Q: What chemical problem does a nanobody face at this site on Brachyspira acylphosphatase?

A: The site spans beta strands and a helix, mixing hydrophobic side chains with charged ones. A binder must cover the greasy parts while compensating any polar groups it takes away from water.

Q: The target sequence is: MFRVNILLKGRVQGVGFRYYAKQTADAMNIAGKVWNNYDGSVEIEAYIKTKNEIEEFVAKMKKGSPMSSIKEANVVVLASDPPLEESFEIDN

The starting nanobody is: EVQLVESGGGLVQPGGSLRLSCAASGFTFSNAYMSWVRQAPGKGLEWIGEIRNTGIIRYNPSLKSLVTISRDNSKNTLYLQMNSLRAEDTATYYCTAANVYLLNSPIGFEYWGQGTTVTVSS

Predicted structure:
């Protein structure tokens, strides 16, 4: 189990991105959360079992929702601590 | 080539203190998330905590009162201060490094040191 942090910059707030992230995570059975930062970025913390699933999920996040435009993506893959979430949630 | 070399392990009495170090090379230390993980004999990996490139620290709640993580970016060194040590803290302690991967970069995974062994015994 890996903990993956993804920070996305660009036109990422107010464009359905967090909903897109949740739909994608739910389809892949990925637990975690997504939230907006005050600086206009979107951040994701996800718990992913395999390297192939990490690459697939990250690729989908870099593609983004139809109205989004991703200019920067910072990805960090970490040793997991136990997940606090059993599903993927939009955190407000 | 990324290298992480832990040091400072050894034998310590219950109630004692120990500071572990992790010397890092082969990557931009100041931009990485650094972590400590331990493995007691016959047990799984237990995450101790992390210190992000921003300086933000997260601890395993069960260990928070016993440990302090710090880093010195000028020395490329990660530290783990352990206090009030107990027999259950006997473990191999690992340093890990997670680089930040950018939009056009392939994703890599965290690097692990070889570990340093701490034995807490009378």
């Amino acid at each position: 189990m890996f903990r993956v942090n993804i920070l996305l910059k660009g036109r990422v707030q107010g464009v359905g991105f967090r909903y897109y992230a949740k739909q994608t995570a739910d389809a892949m059975n990925i637990a975690g959360k997504v939230w907006n930062n005050y600086d206009g970025s979107v951040e994701i913390e996800a718990y992913i079992k395999t390297k192939n699933e990490i690459e697939e999920f990250v690729a989908k996040m870099k593609k983004g929702s139809p109205m989004s435009s991703i200019k920067e993506a910072n990805v960090v893959v970490l040793a997991s601590d136990p997940p606090l979430e059993e599903s993927f949630e939009i955190d407000n | 080539e990324v290298q992480l070399v832990e040091s400072g392990g050894g034998l310590v009495q219950p109630g004692g203190s120990l500071r572990l170090s992790c010397a890092a090379s082969g990557f931009t230390f100041s931009n990485a998330y650094m972590s400590w993980v331990r493995q007691a004999p016959g047990k799984g990996l237990e995450w101790i905590g992390e210190i992000r490139n921003t300086g933000i620290i997260r601890y395993n709640p069960s260990l928070k009162s016993l440990v302090t993580i710090s880093r010195d970016n000028s020395k490329n060194t990660l530290y783990l201060q352990m206090n009030s040590l107990r027999a259950e803290d006997t473990a191999t302690y690992y340093c890990t490094a997670a680089n930040v991967y950018l939009l056009n970069s392939p994703i890599g995974f965290e690097y692990w040191g070889q570990g340093t062994t701490v034995t807490v015994s009378s």

How should I read the comparisons?

A: All structures and changes in binding are computed, with none measured. Each step compares a binder substitution with the parent, the best design so far. Numbering is sequential along each chain, without an antibody scheme.

Q: How does Gly108→Val, in CDR3, look for binding?

A: The glycine only grazes target Val77. The outlook is poor; predicted binding deteriorates. No reliable pose emerges, so contacts cannot explain why.

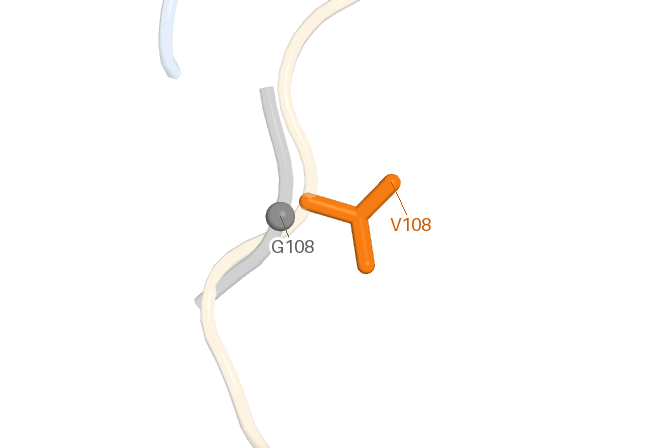
Gly108→Val is shown with old in gray and new in orange, while target residues, blue in close-ups, are too distant to appear. Each close-up shows one of several predicted models, with close polar atoms joined by dashes; the text follows the consensus of the predictions, so the two can differ.

Q: Is the interaction likely to be reinforced by Val100→Asn?

A: This CDR3 valine rests against target strand residues Asn74 and Val76. The interaction is likely undermined, and badly. The variant cannot be placed with confidence, but an amide may be a poor replacement for nonpolar packing.

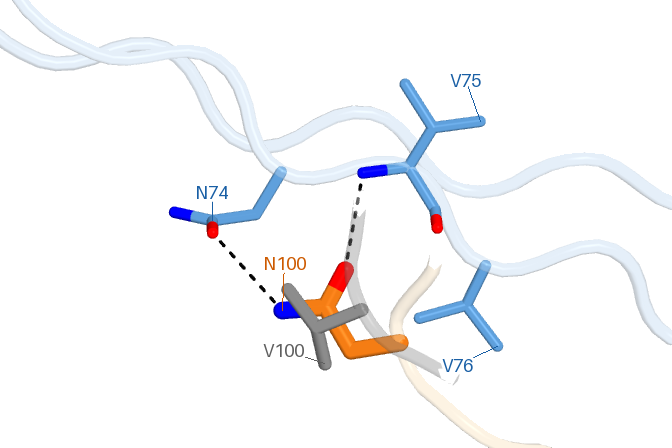
Val100→Asn is shown with target Asn74, Val75 and Val76.

Q: Does Val100→His weaken or strengthen binding?

A: It replaces the same valine against target Asn74 and Val76, and greatly weakens predicted binding. The geometry is again uncertain; both the ring's size and its polarity could be responsible.

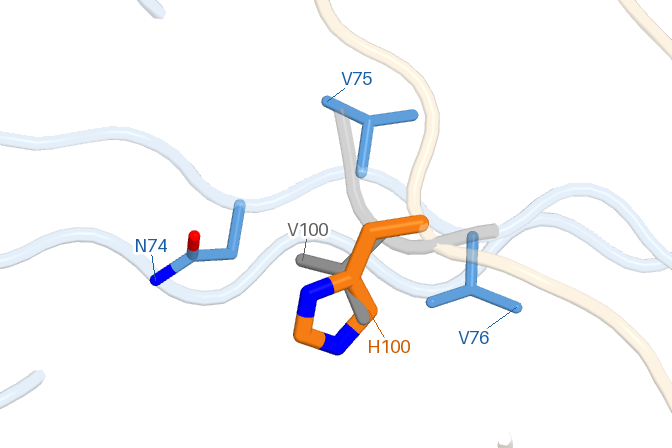
Val100→His appears beside target Asn74, Val75 and Val76.

Q: Is Ala98→Ile likely to hurt the interaction?

A: This CDR3 alanine touches target Leu78. Yes, it likely hurts a great deal. There is no dependable structure to inspect, though a space that suits a methyl group may be too tight for isoleucine.

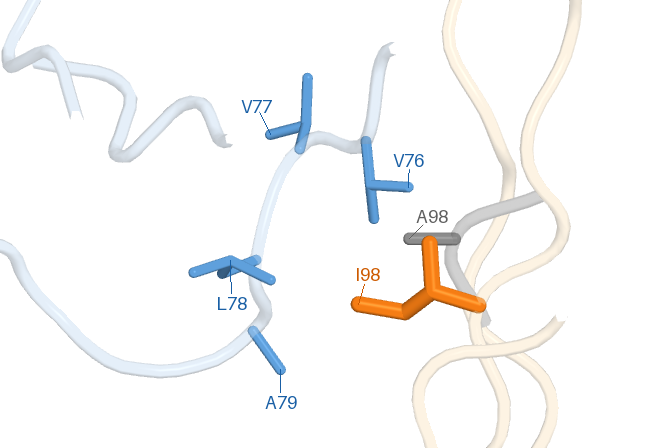
Ala98→Ile is shown with target Val76 through Ala79.

Q: What about Ile107→Leu? Is it worth it?

A: The isoleucine, in CDR3, leans on Val58 of the target helix. No real change in binding is expected, so the parent stays. Leucine meets target Glu55 instead, suggesting that a similar aliphatic group can settle differently along the helix at little cost.

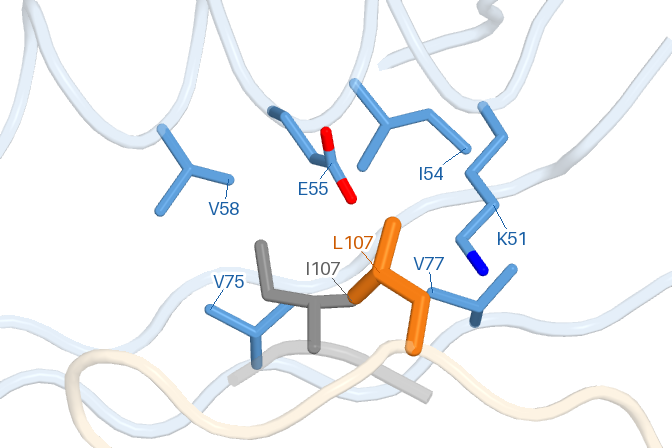
Ile107→Leu is shown with target residues including Glu55 and Val58.

Q: How does Gly108→Asn look?

A: The glycine has just its glancing contact with target Val77. Binding is predicted to deteriorate, and the pose is unresolved. Since valine and asparagine both do worse, the loop may need glycine's small size or backbone freedom.

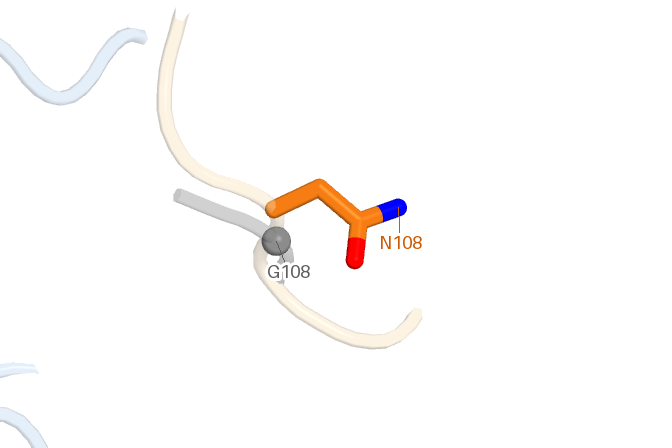
Gly108→Asn is shown with no target residue near enough to draw.

Q: Is Tyr33→Trp likely to reinforce the interaction?

A: This CDR1 tyrosine lies against target Val76 and Leu78. Yes, the interaction is likely much reinforced, and this variant becomes the parent. Tryptophan keeps both contacts and reaches target Asn5, so its larger ring probably covers more of the sheet.

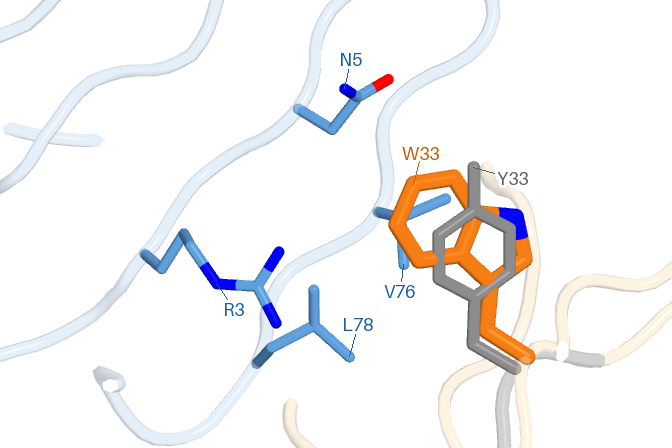
Tyr33→Trp is shown with target Arg3, Asn5, Val76 and Leu78.

Q: Does Ile107→Ser weaken or strengthen binding?

A: In this parent, the isoleucine touches target Val58, Val75 and Val77. Predicted binding weakens. Serine makes no lasting contact, and binder Leu103 stops packing against target Lys62. Binder Leu102 and Pro106 pick up target Asn74 and Val77 respectively, apparently too little to repay the lost hydrophobic contact.

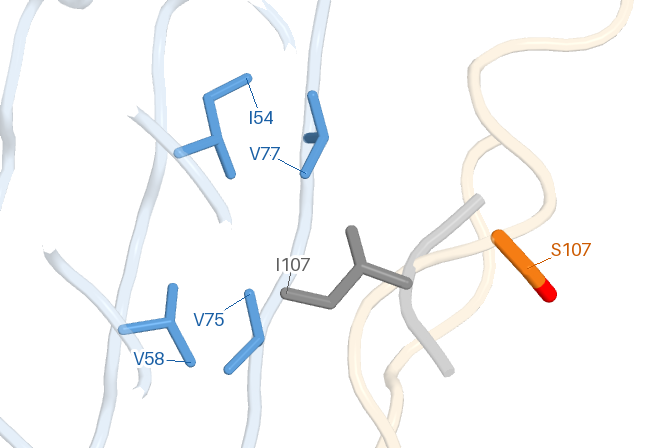
Ile107→Ser appears among target Ile54, Val58, Val75 and Val77.

Q: Would Asn99→Pro hurt the interaction?

A: This CDR3 asparagine only brushes target Val75 and Val76. No, it is predicted to help, and it is carried forward. Proline makes equally little contact, but binder Trp47 now meets target Ser80, and the backbone of binder Leu102 hydrogen-bonds to target Lys62. Proline may hold the loop in a favorable shape.

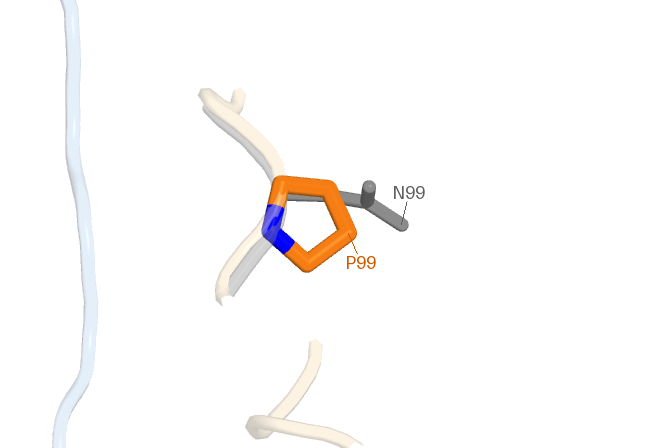
Asn99→Pro is shown without target residues, none being close enough.

Q: Is Glu110→Lys worth making?

A: This CDR3 glutamate contacts target Leu78 and hydrogen-bonds to the backbone of Ala79. Probably not; binding is predicted to fall sharply. Lysine touches both residues but loses that bond, and the bond from binder Leu102 to target Lys62 also disappears. A likely reason is that lysine's side chain cannot accept a hydrogen bond as a carboxylate does.

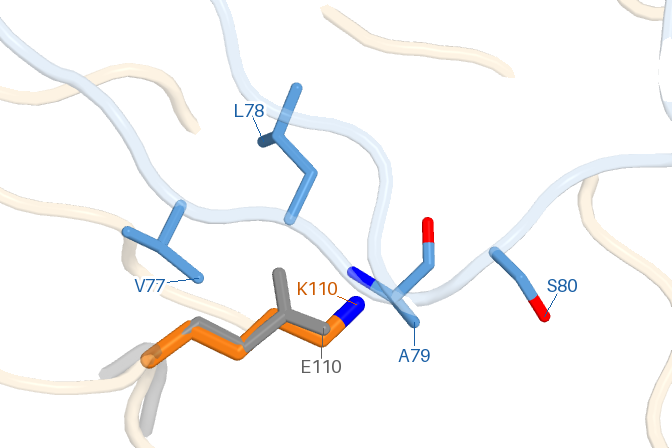
Glu110→Lys is shown with target Val77 through Ser80.

Q: How does Glu50→Ile look for binding?

A: This CDR2 glutamate forms a salt bridge with target Arg3. The prediction is very poor; binding deteriorates steeply. Isoleucine reaches target Leu78, but the bridge is gone, as is binder Leu102's bond to target Lys62. Extra nonpolar contact seems no substitute for pairing the arginine's charge.

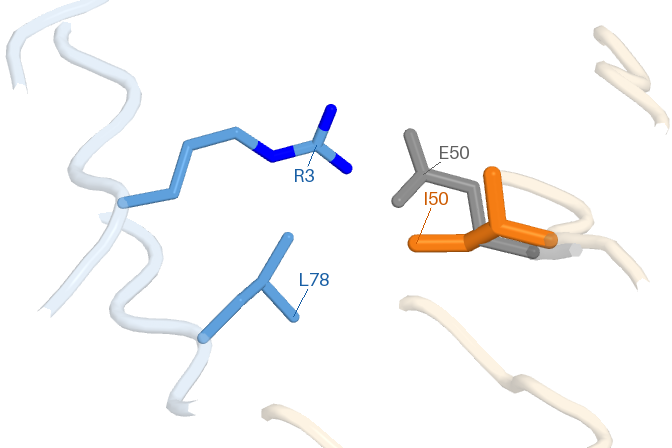
Glu50→Ile appears with target Arg3 and Leu78.

Q: Is the interaction likely to be reinforced by Leu103→Tyr?

A: This CDR3 leucine nestles against target Lys62 and Ala73, and its backbone hydrogen-bonds to both. No, the interaction is likely undermined. Tyrosine keeps the Ala73 bond and touches target Val58, Ala59 and Lys62, but binder residues 102 and 103 lose their bonds to Lys62, and binder Phe109 leaves target Ile54. The larger ring may displace the loop.

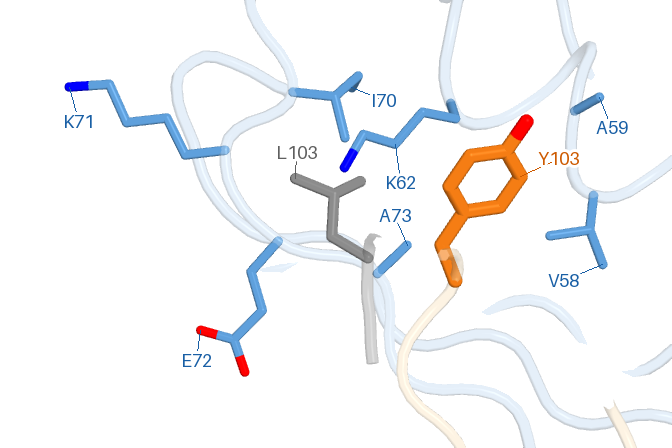
Leu103→Tyr is shown with target residues including Val58, Ala59, Lys62 and Ala73.

Q: Does Tyr101→Ser weaken or strengthen binding?

A: This CDR3 tyrosine pairs with target Val75 through a hydrogen bond between backbones. Predicted binding strengthens, and serine joins the parent. It keeps the bond and also packs against Val75, while binder Ile107 gains target Glu55 and binder Phe109 loses target Ile54. A smaller side chain may let the loop sit more snugly on the strand.

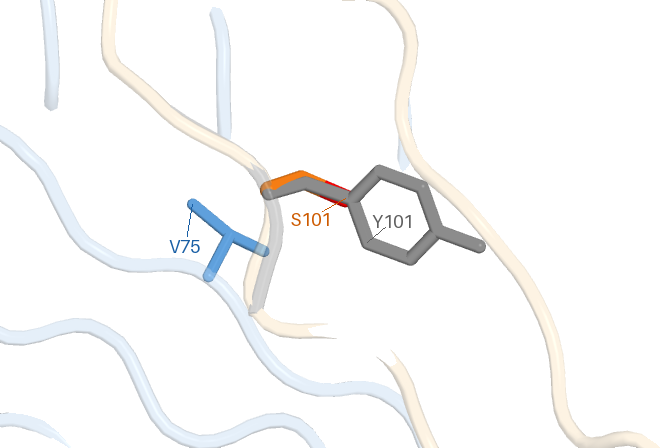
Tyr101→Ser is shown beside target Val75.

Q: Is Ser35→Phe likely to hurt?

A: This CDR1 serine hardly reaches target Leu78. Yes, binding is expected to suffer. Phenylalanine does pack against Leu78, so the contacts leave the loss unexplained, though crowding is possible.

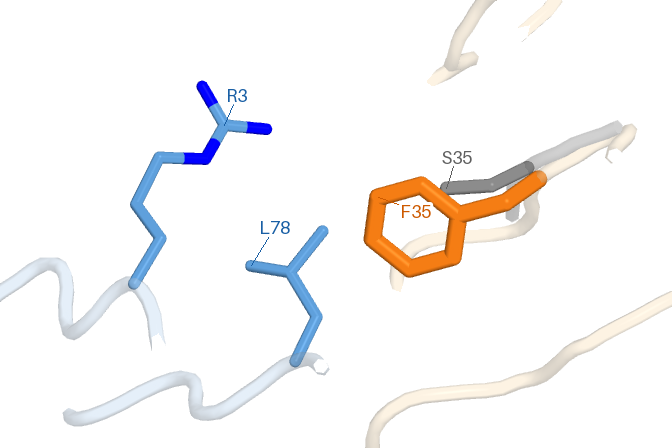
Ser35→Phe appears with target Arg3 and Leu78.

Q: What about Arg58→Pro? Is that worthwhile?

A: This CDR2 arginine forms a salt bridge with target Glu45 but sits near positively charged target Arg3. Binding is expected to stay about the same, so arginine remains. Proline has no persistent contact, and binder Arg52 loses its bridge to target Glu43. Lost attraction and relieved repulsion may roughly cancel.

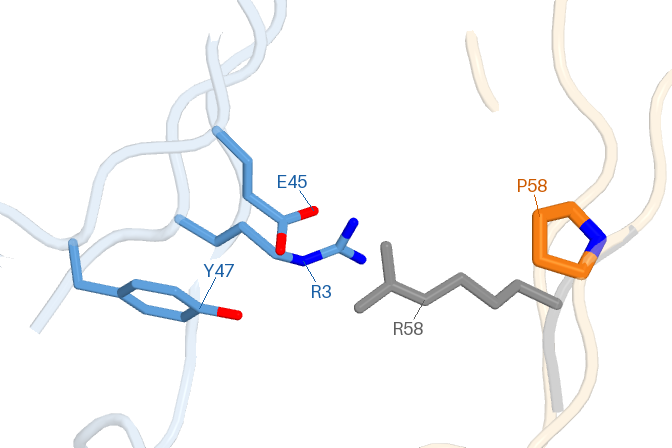
Arg58→Pro is shown with target Arg3, Glu45 and Tyr47.

Q: How does Val100→Gln look?

A: The valine still sits on target Asn74 and Val76. Very poor; modelled binding deteriorates severely. Glutamine touches both and even adds a hydrogen bond to Asn74. Taken with asparagine and histidine, this suggests that burying a polar group here costs more than such a bond returns.

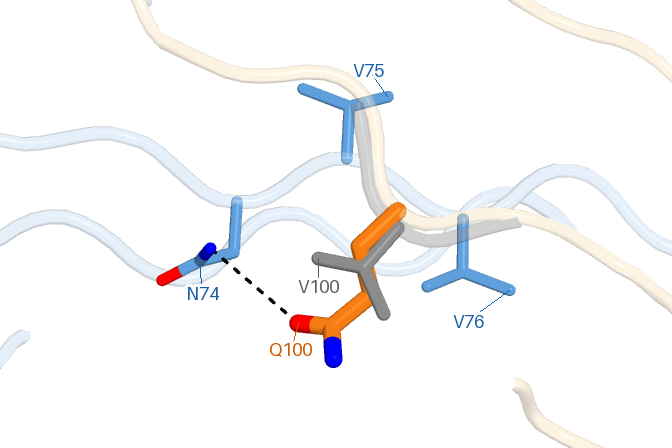
Val100→Gln is shown against target Asn74, Val75 and Val76.

Q: Is Trp33→Thr likely to reinforce the interaction?

A: The tryptophan spans target Asn5, Val76 and Leu78. No, the interaction is likely undermined. Threonine retains only Leu78, supporting the idea that broad coverage matters at this position.

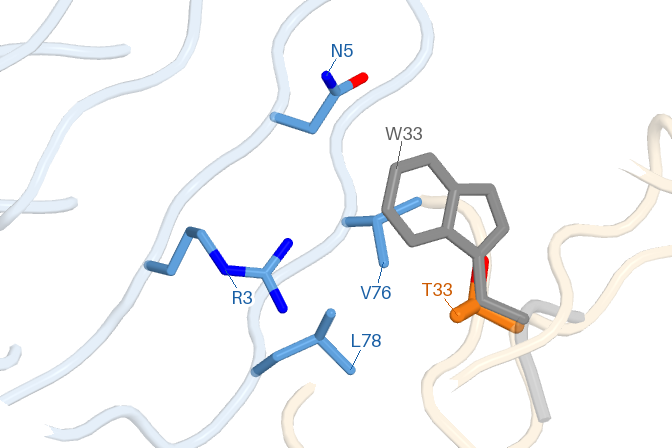
Trp33→Thr appears with target Arg3, Asn5, Val76 and Leu78.

Q: Does Ile107→Tyr weaken or strengthen binding?

A: The isoleucine now contacts target Ile54, Glu55 and Val58. Predicted binding weakens greatly. Tyrosine touches target Ile54, Glu55, Val75 and Val77 and hydrogen-bonds to the Glu55 backbone, but it gives up Val58, and binder Leu102 loses its bond to target Lys62. With leucine tolerated and serine worse, a medium aliphatic group seems to fit best.

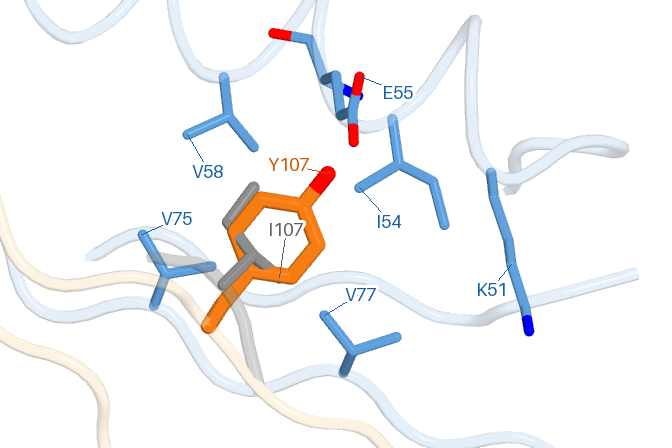
Ile107→Tyr is shown with target residues including Ile54, Glu55, Val58, Val75 and Val77.

Q: Which design ranks best overall?

A: The one carrying Tyr33→Trp + Asn99→Pro + Tyr101→Ser, which has a confidently modelled interface and is predicted to bind far better than the start. Its sequence is: EVQLVESGGGLVQPGGSLRLSCAASGFTFSNAWMSWVRQAPGKGLEWIGEIRNTGIIRYNPSLKSLVTISRDNSKNTLYLQMNSLRAEDTATYYCTAAPVSLLNSPIGFEYWGQGTTVTVSS

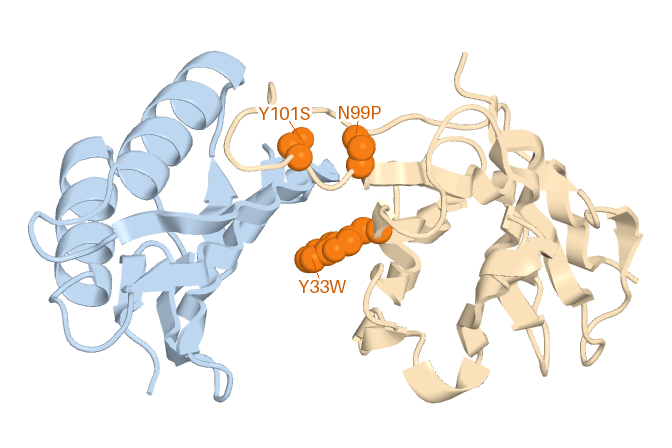
The whole complex shows the target in pale blue and the binder in pale orange, with binder Trp33, Pro99 and Ser101 as orange spheres.

Q: What does this target want from a binder?

A: The predictions favor close nonpolar coverage of target Val76 and Leu78, supplied by a broad tryptophan at binder position 33, a small alanine at 98 and valine at 100. Against the helix, they favor isoleucine or leucine at 107 and leucine at 103.

They also favor a CDR3 whose backbone pairs with target Val75 and Ala73, probably aided by binder Pro99, Ser101 and Gly108. Two binder glutamates appear important, Glu50 for target Arg3 and Glu110 for the backbone of target Ala79, whereas binder Arg58 seems dispensable.

In the binder, they disfavor losing either glutamate, placing polar groups at 100, adding bulk at 35, 98, 103 or 108, shrinking 33, and using serine or tyrosine at 107. Extra contacts alone do not improve predicted binding; a side chain apparently has to suit the space and preserve the bonds around it.